User: The target is a bacterial RNase H type-1 domain-containing protein.

Target sequence: MKDELKYRILKTLAETLDFTKTTQLITEVSKKQIQAFLFNLAETFKAQKLVNIYTDGAARGNPGEAGIGFVIIAEDEKVIIKKGRYIGRATNNEAEYHAILSALKEAKTIGVREVKIFADSELIVKQIKGEYRIKSEGLKPLYKEAMALLKEFDRYDIIHIVREKNKEADRLANQAIDAMAGVVI

Starting binder sequence: MTYKLRVVITHNGKEVIITLILDERVNKLTFQLRDAEGKEYEQVEDLGERDGKRIYERNAKKIMRAVKKFLRENPDATFIVDVIYIYD

Model: Every structure and binding change here reflects a model's prediction of each variant's interface, not a measurement.

User: What does V to I at position 81 of the binder do?

Model: The mutant ranks level with the start, which remains the working design. Both residues, on the binder's fifth strand, pair backbone to backbone with target Y86 and touch target M180. The longer I81 also leans against Y86, with no evident benefit.

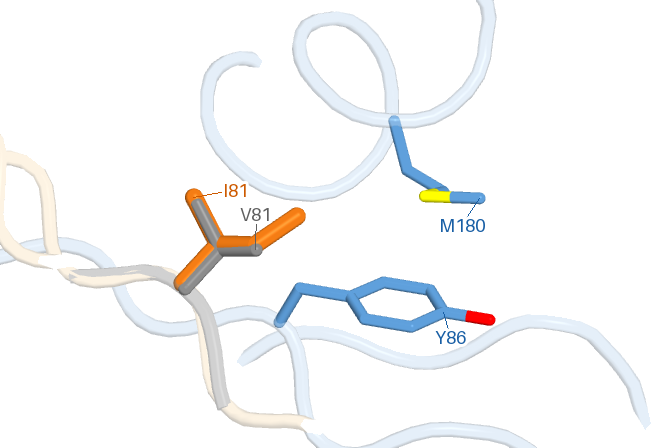
V to I at position 81, with the old side chain gray, the new one orange, and target Y86 and M180 blue. Dashes in these pictures mark polar contacts in a single prediction; the description keeps to bonds found in a majority of the models.

User: And A to I at position 60?

Model: Predicted binding is essentially unchanged, so A60 stays. Neither side chain at this spot in the binder's helix keeps steady contact with the target.

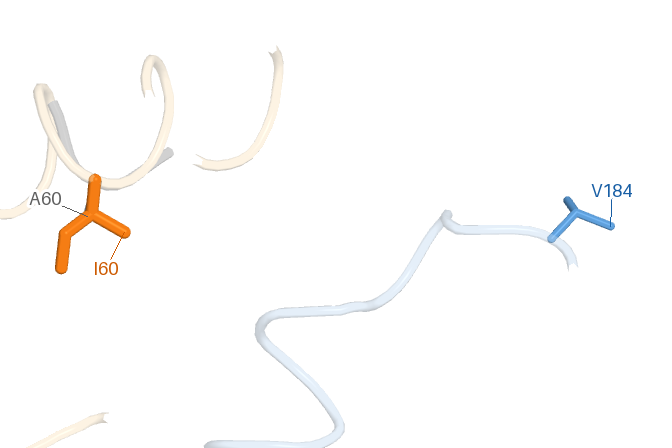
A to I at position 60, with target V184.

User: What about E to R at position 57?

Model: It comes out even and is not kept. This helix position has no lasting target contact before or after, which may be why reversing its charge matters little.

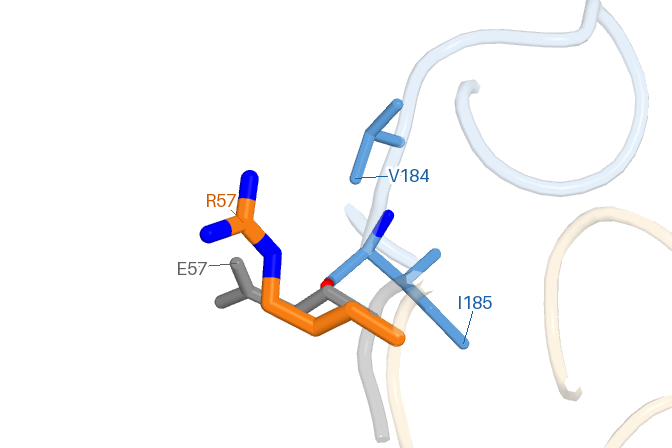
E to R at position 57, with target V184 and I185.

User: How does V to L at position 83 fare?

Model: This substitution is predicted to boost binding and enters the working design. The fifth strand keeps its backbone hydrogen bond to target G84, while L83 now reaches Q175 on a target helix. The extra length probably adds packing without disturbing the strand pairing.

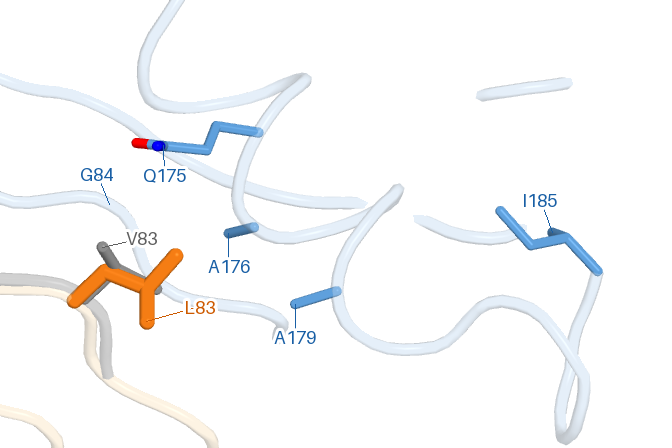
V to L at position 83, with target G84, Q175, A176, A179 and I185.

User: What happens with I to L at position 80?

Model: The ranking hardly moves, so I80 stays. Either isomer rests against target R85. Binder D82 loses its packing against that residue but keeps the salt bridge.

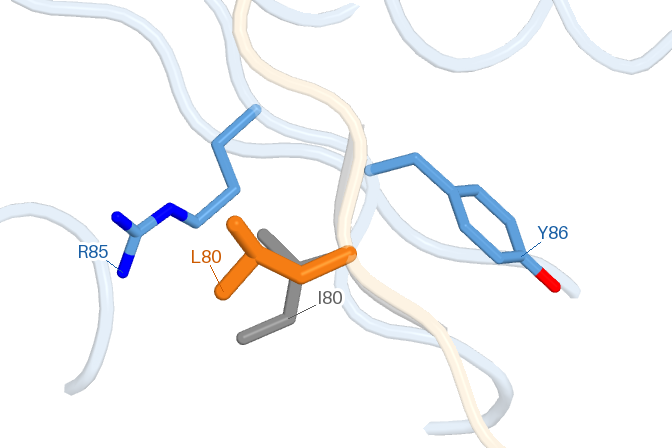
I to L at position 80, with target R85 and Y86.

User: And V to A at position 81?

Model: The mutant ranks lower and is set aside. A81 preserves the backbone bond to target Y86 but no longer reaches target M180, suggesting that this position needs more nonpolar bulk than a methyl group.

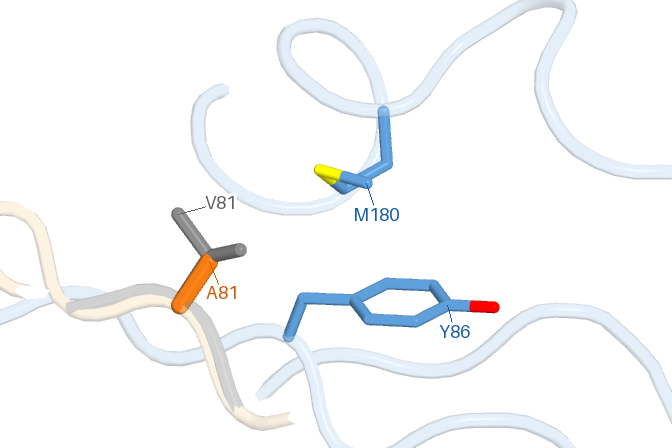
V to A at position 81, with target Y86 and M180.

User: What does D to Q at position 82 do?

Model: It is predicted to diminish binding sharply, so D82 stays. From the fifth strand, D82 forms salt bridges with target K83 and R85. The mutant cannot be placed reliably on the target, plausibly because a neutral amide is a poor replacement for an acid between positive charges.

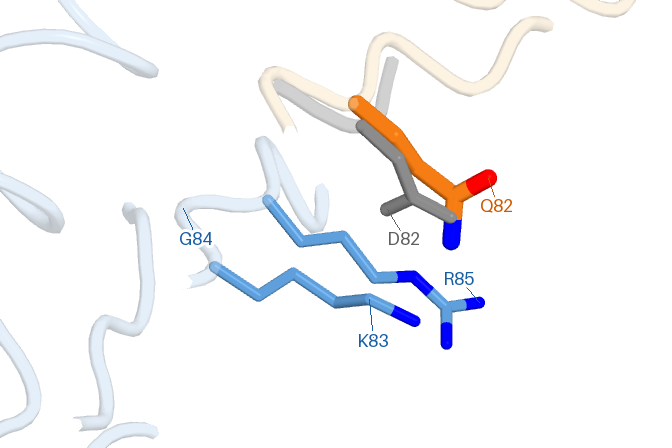
D to Q at position 82, with target K83, G84 and R85.

User: How about F to I at position 79?

Model: This mutant comes out ahead in the prediction and becomes the working design. F79, early in the fifth strand, touches target Y86 and M180, whereas I79 touches only M180. The contacts don't explain the gain, though a smaller, beta-branched residue may suit the strand better.

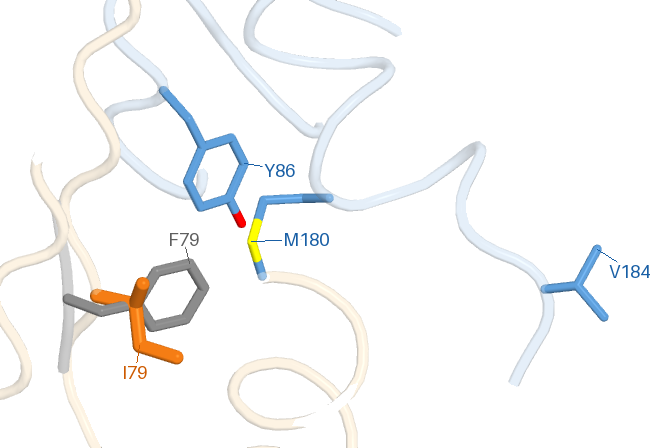
F to I at position 79, with target Y86, M180 and V184.

User: And D to A at position 82?

Model: It ranks far lower and is dropped. A82 only grazes target K83, G84 and R85, and the salt bridges vanish, again pointing to a need for negative charge. Binder Y87 also loses a hydrogen bond to target K82.

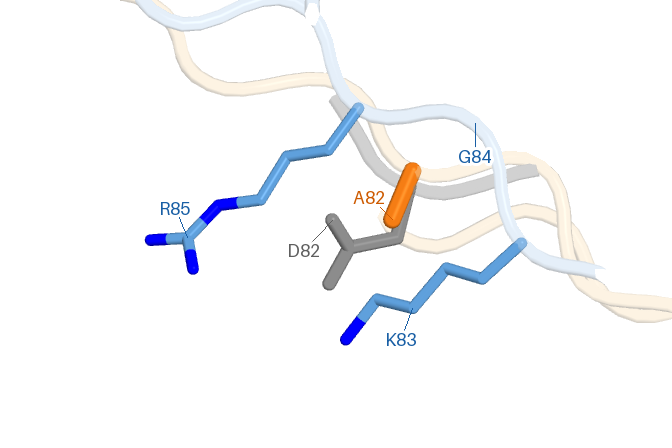
D to A at position 82, with target K83, G84 and R85.

User: What comes of L to Y at position 83?

Model: The prediction is about even, so L83 stays. Y83 keeps the backbone bond to target G84 but lies against target A176 and A179 instead of Q175. Elsewhere, binder K68 and I79 gain packing, while binder V81 loses touch with target M180 and binder Y85 loses its hydrogen bond to Q175. These changes may cancel.

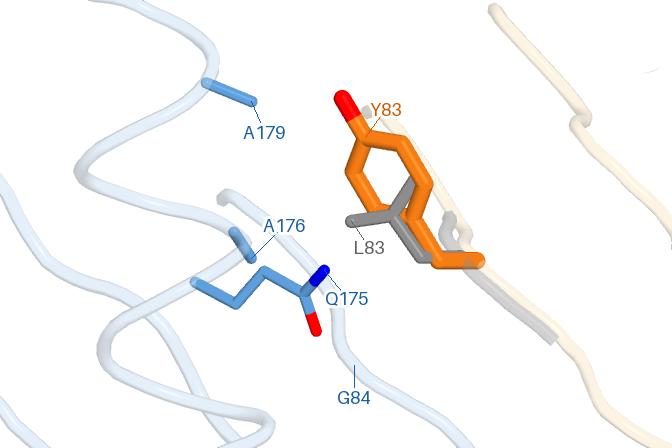
L to Y at position 83, with target G84, Q175, A176 and A179.

User: And L to P at position 83?

Model: The mutant falls far behind in the prediction and is discarded. It has no dependable bound arrangement. Proline lacks an amide hydrogen and fits strands poorly, so it probably breaks the pairing with target G84 that V, L and Y all maintain.

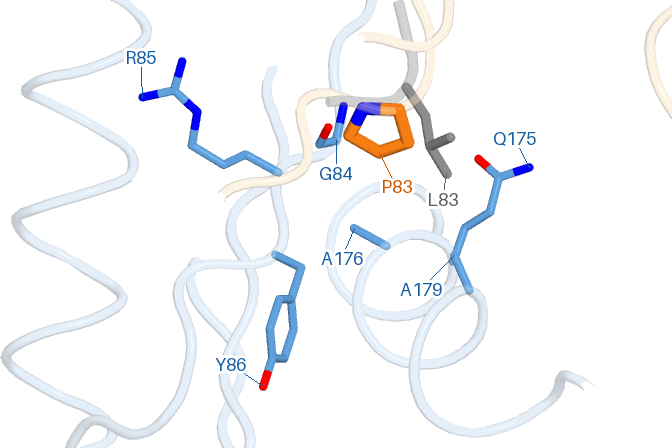
L to P at position 83, overlaid on the earlier design's pose, with target G84, R85, Y86, Q175, A176 and A179.

User: What about I to K at position 79 together with D to I at position 82?

Model: The pair is predicted to diminish binding greatly, and neither is kept. The binder's placement becomes uncertain. A charge replaces the nonpolar residue touching target M180, and the acid bridging target K83 and R85 is gone. Other mutants suggest losing D82 could be enough, so the effect of K79 is unknown.

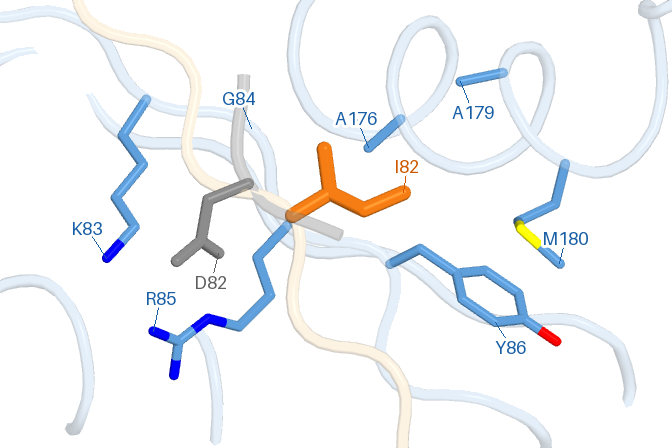
D to I at position 82, overlaid on the earlier design's pose, with target residues including K83, R85 and M180.

User: How does D to H at position 82 do?

Model: It ranks far lower, leaving D82 in place. H82 still touches target K83 and R85, and even hydrogen bonds to K83, but forms no salt bridge. Polar contact apparently cannot stand in for complementary charge.

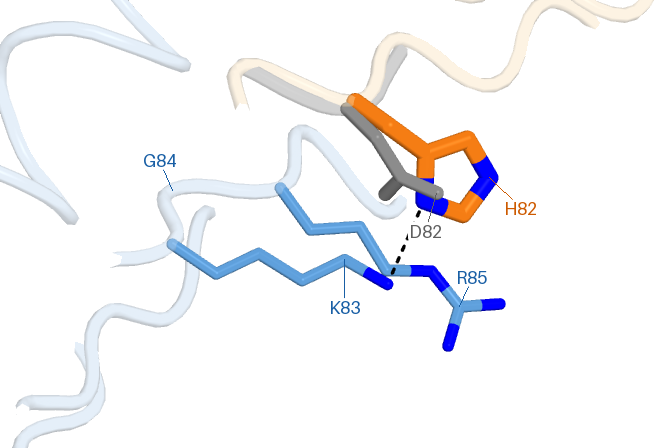
D to H at position 82, with target K83, G84 and R85.

User: And V to F at position 81?

Model: Predicted binding holds steady, and V81 stays. The ring keeps valine's contacts with target Y86 and M180 and adds target A176 and A179. However, binder D82 loses its salt bridge to target K83, which may offset the extra packing.

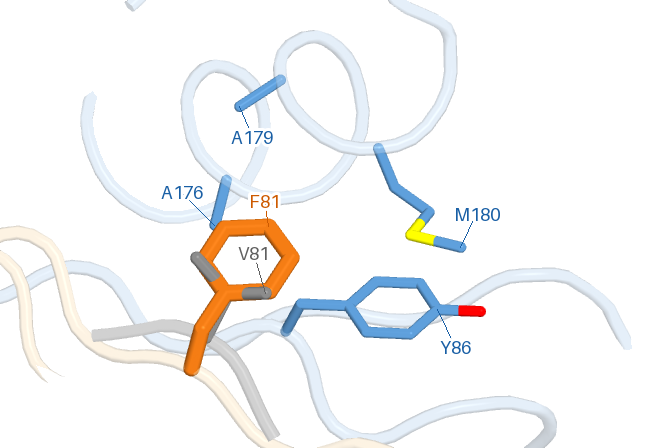
V to F at position 81, with target Y86, A176, A179 and M180.

User: What about R to E at position 65 with Y to M at position 87?

Model: This mutant comes out behind in the prediction and is not kept. Helix position 65 has no stable target contact either way. Like Y87, binder M87 pairs with the backbone of target I80 and touches target V79, I80 and K82, but it lacks the hydrogen bond to K82. That loss or the charge reversal could be responsible, since neither substitution appears alone.

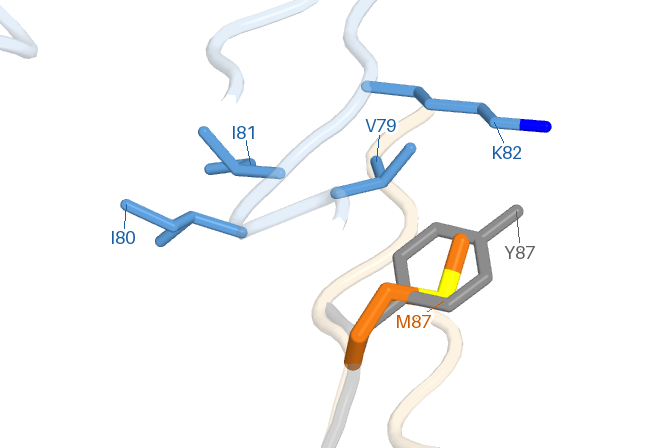
Y to M at position 87, with target V79, I80, I81 and K82.

User: And K to L at position 28 with K to R at position 68?

Model: Together they rank higher, and both join the working design. On the binder's third strand, K28 has no steady partner, whereas L28 nestles against target K32 and Q33, perhaps helped by removing a positive charge near K32. Nearby, binder R25 gains contacts with target F39 and N40, and the backbone of binder V26 hydrogen bonds to K32.

In the binder's helix, K68 only touches target M180. R68 also meets target G182 and hydrogen bonds to the backbone of target A179 and I185, a role suited to its broad guanidinium group. Either substitution, or both, could account for the gain.

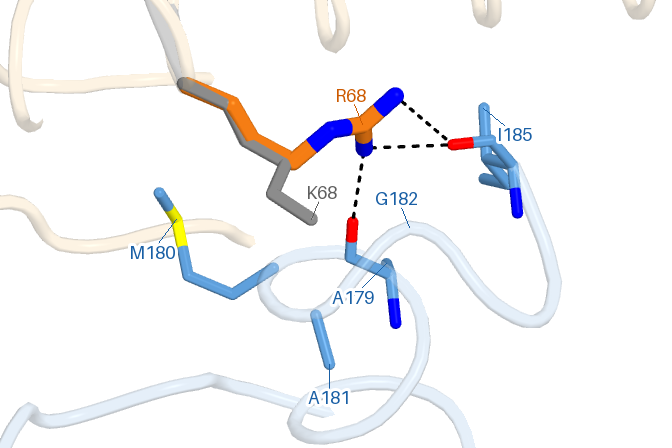
K to R at position 68, with the old binder overlaid on the new pose, and target A179, M180, A181, G182 and I185.

User: What does Y to P at position 85 do?

Model: Predicted binding diminishes steeply, so Y85 stays. Binder Y85 pairs with the backbone of target K82, touches target L172 and hydrogen bonds to target Q175. P85 merely rests against K82, and binder D82 and I84 lose contacts too. Proline likely loosens this stretch of the paired strands.

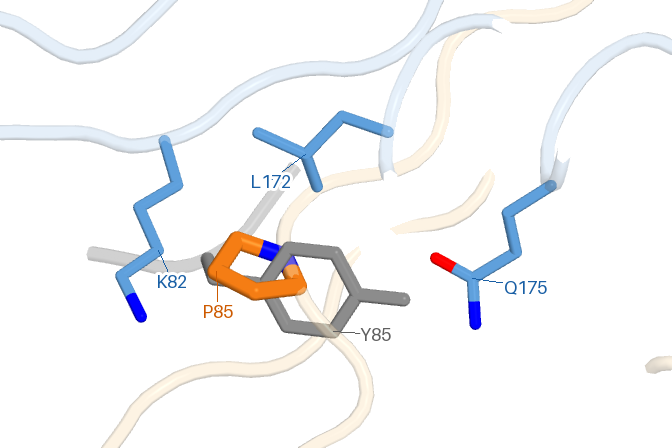
Y to P at position 85, with target K82, L172 and Q175.

User: And I to V at position 79?

Model: The two rank about the same, and I79 stays. V79 keeps the contact with target M180 and adds target Y86, while binder M64 and V81 lose some packing. This fits the idea that a compact, beta-branched residue suits the position.

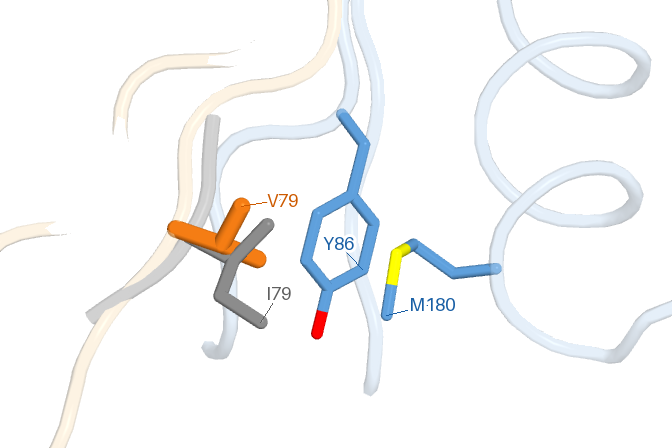
I to V at position 79, with target Y86 and M180.

User: Which design ranks highest overall?

Model: The working design, which carries K to L at position 28, K to R at position 68, F to I at position 79 and V to L at position 83. It ranks far higher than the start, and its interface is predicted with confidence.

Its sequence: MTYKLRVVITHNGKEVIITLILDERVNLLTFQLRDAEGKEYEQVEDLGERDGKRIYERNAKKIMRAVRKFLRENPDATIIVDLIYIYD

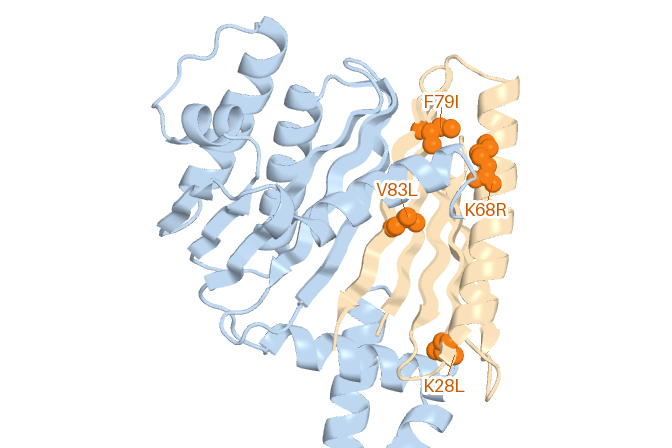
The whole final complex, with the target pale blue, the binder pale orange and side chains that differ from the start as orange spheres.

User: What does this target want from a binder?

Model: The predictions favor a strand that extends the target's sheet, with binder positions 81, 83, 85 and 87 pairing with the backbone of target Y86, G84, K82 and I80. The clearest side-chain preference is for D at binder position 82, facing target K83 and R85.

Toward the target helix bearing Q175 and M180, they favor nonpolar bulk on the binder: I or V over F at 79, V, I or F at 81, and L or Y over V at 83. Binder Y85 and Y87 offer both packing and hydrogen bonds. Beyond the strand, binder L28 and R68 are favored as a pair, reaching the target's K32 helix and the backbone near its C terminus.

The predictions argue against proline in the pairing strand, replacing the binder's D82 with an uncharged residue, shrinking position 81 to A, and combining E65 with M87.